Sequence changes in a minibinder against an Enterococcus DUF3958 family protein

Target, the DUF3958 family protein: MTDKFDRIVRERQEISDQIFECEKAQRDLENFEERIDNIFRKNQNLFFEMESLYSVGELNYMSADLTLELNRGRQQVFNAIENQNEEIKNNRYSLEDKESELYYEQMRLSEEDS

Starting binder: LEELALFVLAKIIGKIAKYMKLTDEEILEVAEEAEEEEDDDDDDIEHLQAIIYKLVEKIKKAR

Predicted complex (target, then binder):
Amino acid sequence: MTDKFDRIVRERQEISDQIFECEKAQRDLENFEERIDNIFRKNQNLFFEMESLYSVGELNYMSADLTLELNRGRQQVFNAIENQNEEIKNNRYSLEDKESELYYEQMRLSEEDS
Amino acid sequence: LEELALFVLAKIIGKIAKYMKLTDEEILEVAEEAEEEEDDDDDDIEHLQAIIYKLVEKIKKAR
Repeated sequence: MTDKFDRIVRERQEISDQIFECEKAQRDLENFEERIDNIFRKNQNLFFEMESLYSVGELNYMSADLTLELNRGRQQVFNAIENQNEEIKNNRYSLEDKESELYYEQMRLSEEDS
Repeated sequence: LEELALFVLAKIIGKIAKYMKLTDEEILEVAEEAEEEEDDDDDDIEHLQAIIYKLVEKIKKAR
């Protein structure tokens, strides 16, 4: 019985550590998203600035082509961020459910000792 | 995810260099110029962004 109680306490600690890692990963992902959004916005402004200085000829084709490439890349990166965020969120929900189950099992074992 | 962002920025650099008809040596010169203006803390994403700024400056000056 002591071995089972000790195993539950260790497993709860492991799950708590994993939940903390998920929280850190979510924060890191939010910071990355903000950073990448700023970078793509700066590039968009650069290409717009270039277009307005060279409004005639081959440079108009270049600015449009660069903007198209930027928008394609932006969509790829934001889709990947959203997918990763959903994975972290689902993993966190699973760990929280598991932690709750172990909490009630630990309480049940404590009542049996008394 | 950092690798995907680097890939996107590298493709933009490649497109600009193709339009400017730069040699590999000229691209390296721009990269060296960008590195001189960077902090030691700047990572690869910031480095590629600095290259893009330098290339756009060169296009503006060719005007």

All structures and outcomes below were computed, and none was tested experimentally.

1. The first variant combined E2→D, Y19→G and E46→K. Binder E2 grazed target F32, Y19 packed on target M62 and hydrogen-bonded to D65, and E46 formed a salt bridge with target R35. Predicted engagement faded, and the starting binder remained the working design. G19 barely reached M62 and K46 had no steady partner, so lost packing and a positive charge near R35 were both plausible causes.

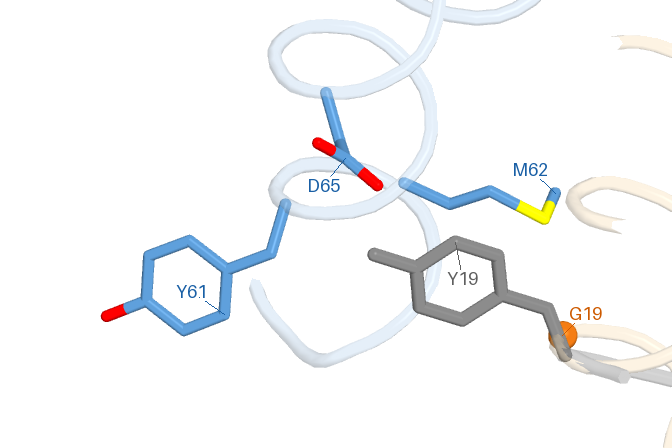
Y19→G beside target Y61, M62 and D65, with the old side chain gray, the new one orange and target residues blue. Each close-up shows one of several predicted models, with close polar atoms joined by dashes; the text follows the consensus of the predictions, so the two can differ.

2. L4→M and K15→R altered a leucine against target Q76 and V77 and a lysine bridging to target D65. Predicted binding was about the same, and neither was kept. M4 also reached target A80, and R15 bridged both D65 and E69, but these conservative changes may have largely duplicated existing interactions.

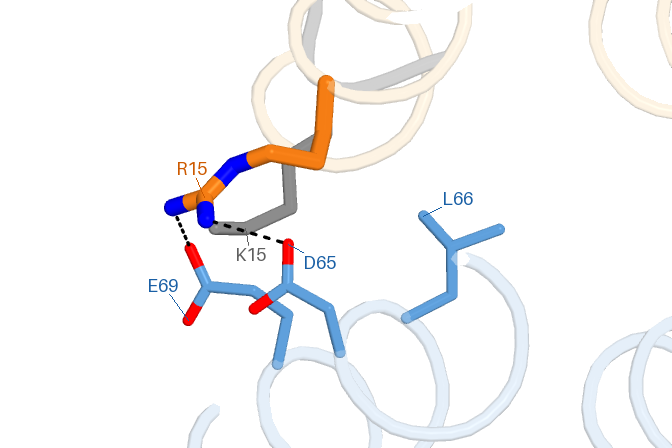
K15→R with target D65, L66 and E69.

3. E2→A, D43→V and I52→V replaced residues that, respectively, grazed target F32, bridged to R35, and grazed N43 and L46. Taken together, they appeared to disfavor binding in the prediction. The light contacts persisted, but V43 had no steady partner, suggesting that the missing acid mattered.

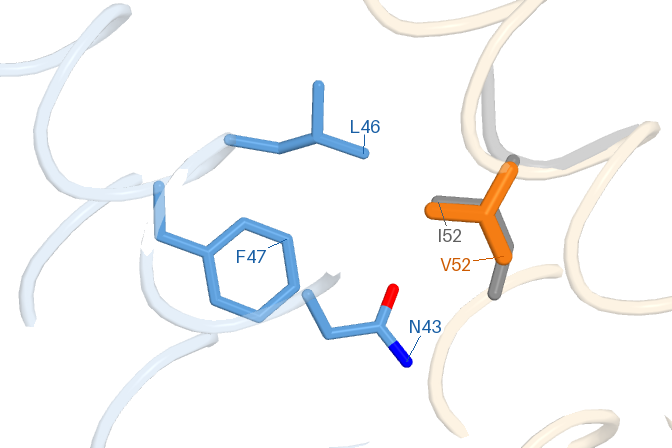
I52→V with target N43, L46 and F47.

4. Next came L1→W, K11→N and R63→F. L1 packed on target F32, A80 and I81, K11 bridged to target E69, and R63 lay against target Y54. In this binder, the combination reduced predicted binding. W1 shifted toward target L29 and Q84, N11 barely reached E69, and F63 stayed on Y54. The displaced packing or the lost charge pair may have been responsible.

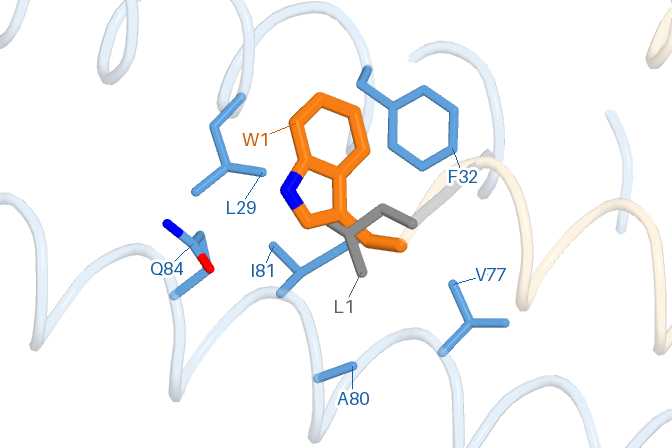
L1→W with target L29, F32, V77, A80, I81 and Q84.

5. D43→E, Y53→R and R63→F changed the binder's partners for target R35, L46 and Y54. Modelled engagement remained about steady, and the working design was retained. R53 still packed on L46, and F63 added target L59. E43 rested against R35 without a salt bridge, so keeping a negative charge nearby may have sufficed.

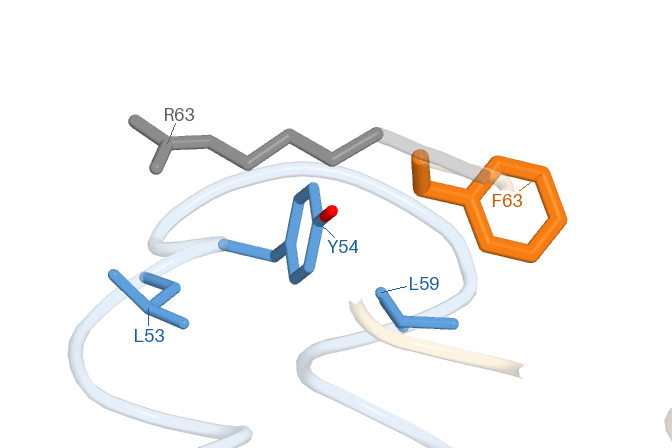
R63→F with target L53, Y54 and L59.

6. V8→T, at a position against target F40 and G73, was paired with R63→N, beside target Y54. Computed binding was essentially unchanged, and the pair was not adopted. T8 kept valine's contacts, probably owing to its similar branched shape, while N63 hydrogen-bonded to Y54.

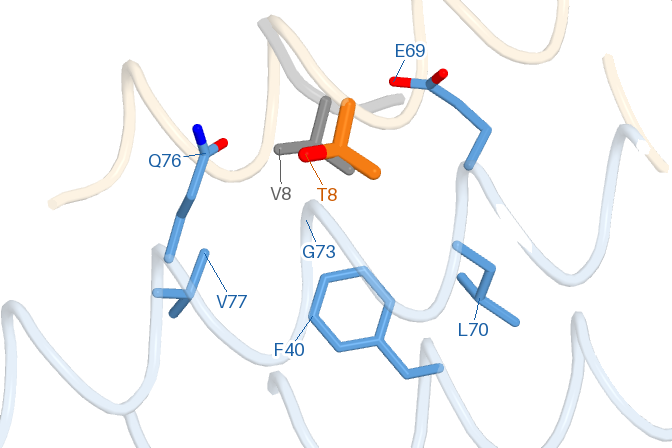
V8→T with target F40, E69, L70, G73, Q76 and V77.

7. A5→V, in helix 1, was combined with R63→N. A5 only brushed target F32, I36 and V77, while R63 packed on Y54. Together they appeared to favor predicted binding, and this variant became the working design. V5 packed against all three hydrophobic residues, and N63 against target Y54 and L59. Filling the space around position 5 was the likelier explanation, since variant 6 had carried N63 without benefit, although neither change was tested alone.

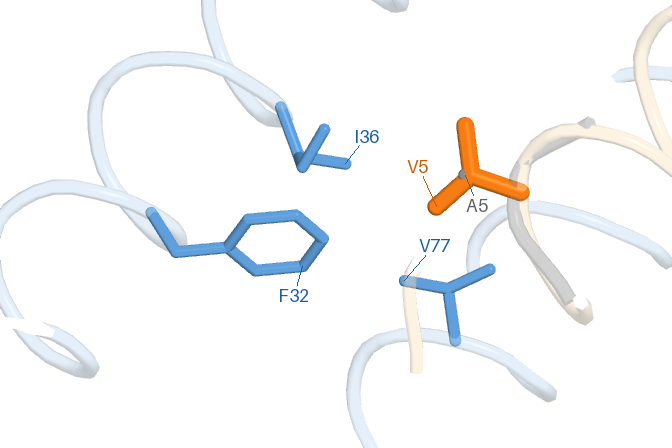
A5→V with target F32, I36 and V77.

8. This variant carried L9→F, E46→D and K60→E. L9 lightly touched target I39 and N43, E46 bridged to target R35, and K60 bridged to target E49 while packing on L53. The set did not appreciably alter predicted binding and was set aside. F9 packed on target I39 and F40, D46 preserved its bridge, and E60 kept only L53. Added packing may have offset the lost charge pair.

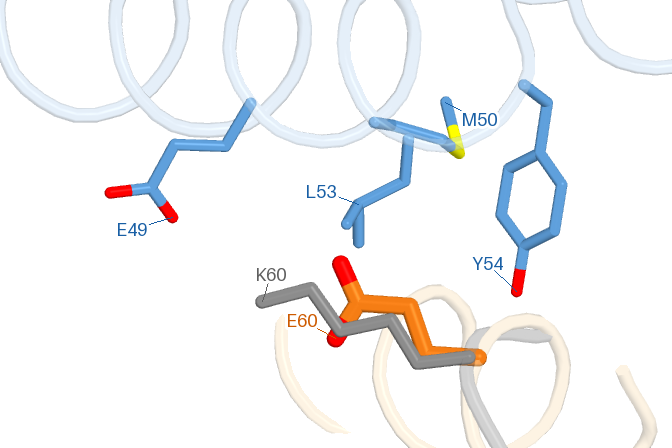
K60→E with target E49, M50, L53 and Y54.

9. I45→L and E46→P changed neighbors in helix 3, one packing on target R35 and the other bridging to it. Engagement was predicted to fade. L45 moved to target I39, and P46 made no steady contact. Proline removed the acid and may also have distorted the helix.

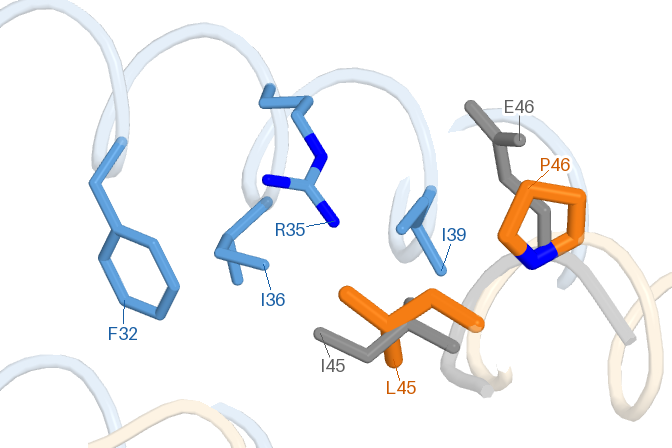
I45→L and E46→P with target F32, R35, I36 and I39.

10. V8→F, K60→A and N63→Y replaced the valine against target F40 and G73, the lysine paired with E49, and the asparagine against Y54 and L59. Predicted binding was far weaker. F8 additionally touched target E69 and L70, A60 only grazed Y54, and Y63 lost L59. Binder I12 and I59 also lost packing on target L70 and M50, suggesting that a ring at position 8 may have wedged the helices apart.

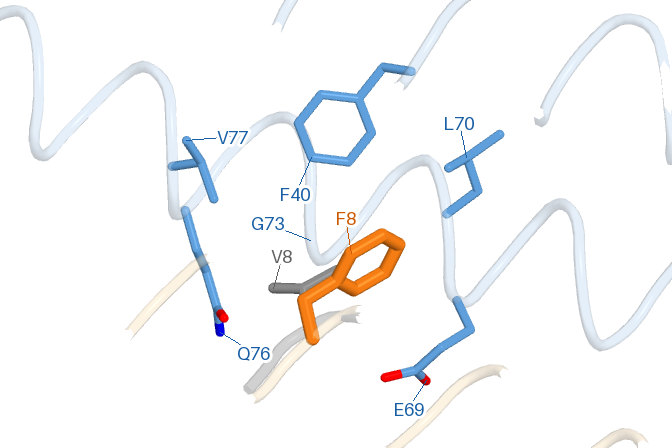
V8→F with target F40, E69, L70, G73, Q76 and V77.

11. L1→K, L4→A and K60→R altered the leucines covering target F32, Q76, V77, A80, I81 and Q84, and the lysine paired with E49. As a group, they appeared roughly neutral for predicted binding and were not kept. K1 packed on target L29 and F32, while A4 and R60 made only light contacts. The contacts did not explain why so much lost packing was tolerated.

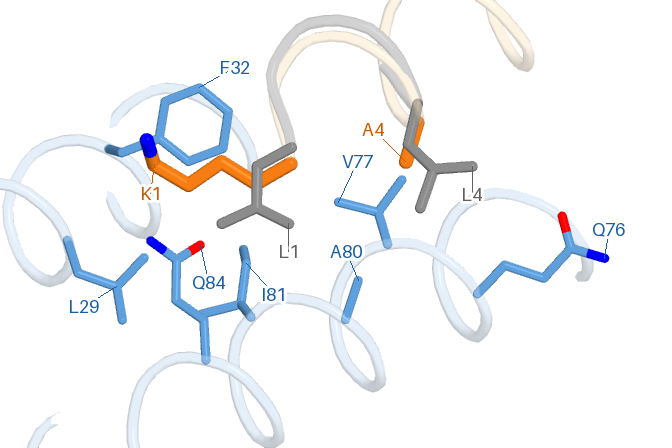
L1→K and L4→A with target L29, F32, Q76, V77, A80, I81 and Q84.

12. V8→I enlarged the residue against target F40 and G73, and I59→V shortened the one against target M50 and M62. The pair left modelled binding much as before and was not adopted. Both kept their partners, suggesting that each site could accommodate a one-carbon difference.

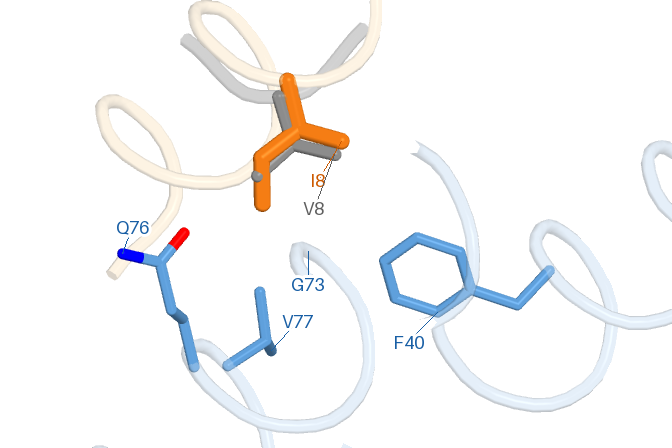
V8→I with target F40, G73, Q76 and V77.

13. Y19→F removed the hydroxyl from a residue contacting target M62 and D65, while L28→A affected helix 2, which had no steady target contact there. Predicted engagement held about steady, and the working design stood. F19 lost the D65 hydrogen bond but packed on target E58, L59 and M62. Alongside variant 1, this suggested that the ring mattered more than the hydroxyl.

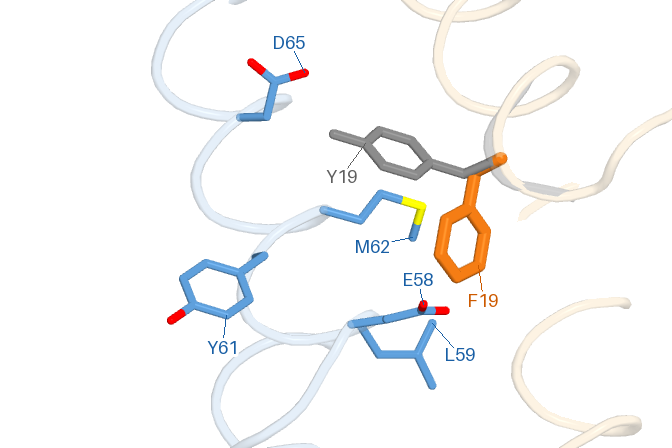
Y19→F with target E58, L59, Y61, M62 and D65.

14. E2→P, I12→M and D43→Y replaced residues that, respectively, grazed target F32, packed on E69 and L70, and bridged to R35. Computed binding was weaker. P2 packed on F32 and M12 added target F47 and L66, but Y43 had no steady partner. As in variant 3, losing this acid was a plausible cause.

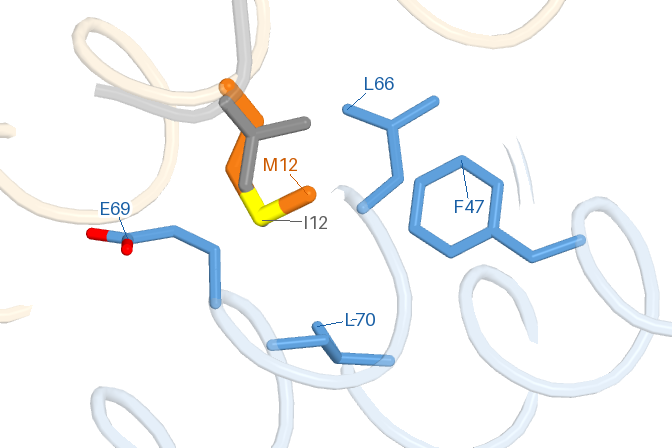
I12→M with target F47, L66, E69 and L70.

15. K60→V and N63→F changed the C-terminal residues contacting target E49, L53, Y54 and L59. Jointly, they appeared to disfavor predicted binding. V60 kept its L53 packing and backbone hydrogen bond to Y54, and F63 retained both its partners. The E49 salt bridge disappeared, but variants 8 and 11 had tolerated that loss, leaving the cause uncertain.

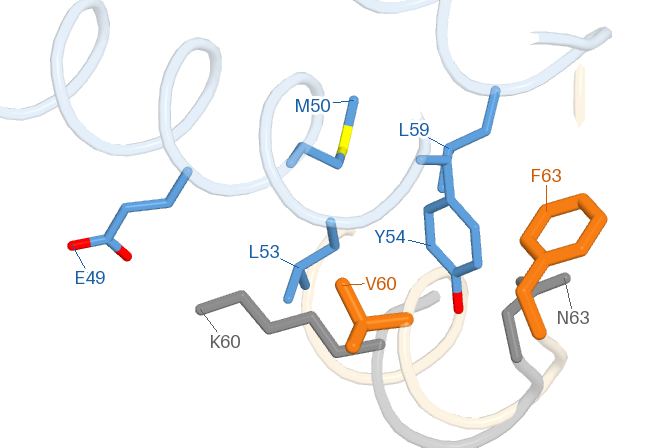
K60→V and N63→F with target E49, M50, L53, Y54 and L59.

16. D43→Y, I45→N and E46→Y replaced the two acids and the isoleucine surrounding target R35. These changes reduced predicted binding. Both tyrosines packed on R35, and N45 and Y46 touched target I39. Neutral packing apparently could not substitute for the two salt bridges.

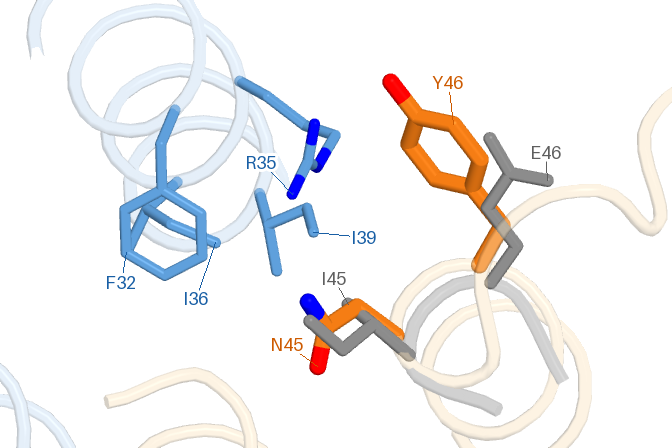
I45→N and E46→Y with target F32, R35, I36 and I39.

17. E35→R, E46→D and Y53→V were made together. Binder E35, in helix 2, had no steady target contact, E46 bridged to target R35, and Y53 packed on target L46. Predicted engagement intensified, and this variant became the working design. The new arginine made no steady contact, D46 kept the bridge, and V53 only brushed target K42 and L46. These contacts did not explain the gain, and no single change could be credited.

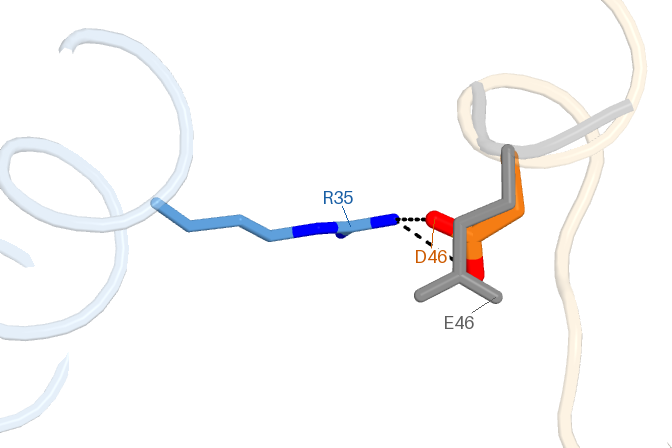
E46→D with target R35.

18. L4→M, E37→Q and I59→V changed a residue against target V77, one without steady contact, and one against target M50 and M62. Predicted binding was about the same, and none was kept. M4 added target Q76 and A80, Q37 remained unengaged, and V59 kept its partners, consistent with the tolerance seen in variants 2 and 12.

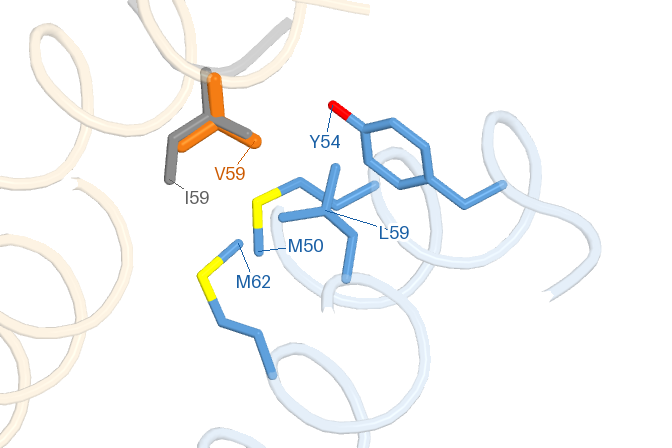
I59→V with target M50, Y54, L59 and M62.

The best design was variant 17, carrying A5→V, E35→R, E46→D, Y53→V and R63→N. It had a confidently modelled interface and was predicted to bind better than the starting binder.

Final binder: LEELVLFVLAKIIGKIAKYMKLTDEEILEVAEEAREEEDDDDDDIDHLQAIIVKLVEKIKKAN

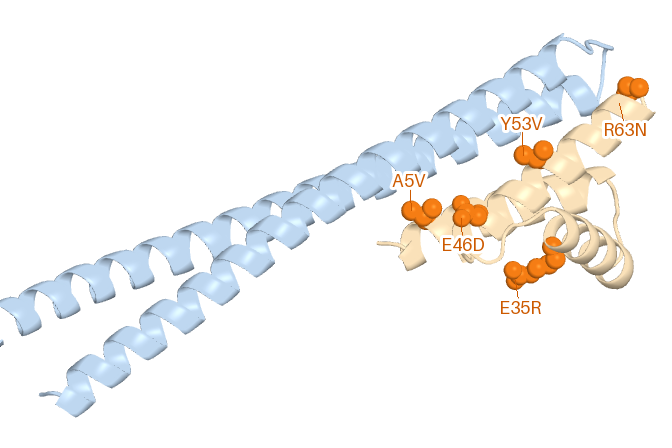
The final complex, with the target pale blue, the binder pale orange and side chains that differ from the start as orange spheres.

Overall, the predictions favored a hydrophobic face formed by binder helices 1 and 3. In helix 1, this meant valine at position 5 against target F32, I36 and V77, a compact branched residue at 8 against F40 and G73, isoleucines at 12 and 16 against L70 and L66, and an aromatic ring at 19 against M62. In helix 3, aliphatic residues at 56 and 59 covered target L46, M50 and M62. Binder positions 1 and 4 were more forgiving.

Among polar contacts, the predictions most consistently favored acids at binder 43 and 46, facing target R35: every variant that removed either fared worse, though always with other changes present. Binder K11, K15 and K60 complemented target E69, D65 and E49, and binder Q49 hydrogen-bonded to target N43. Besides keeping the two acids, the results argued for avoiding combinations with a bulky ring at 8, glycine at 19, asparagine at 11, or alanine or valine at 60.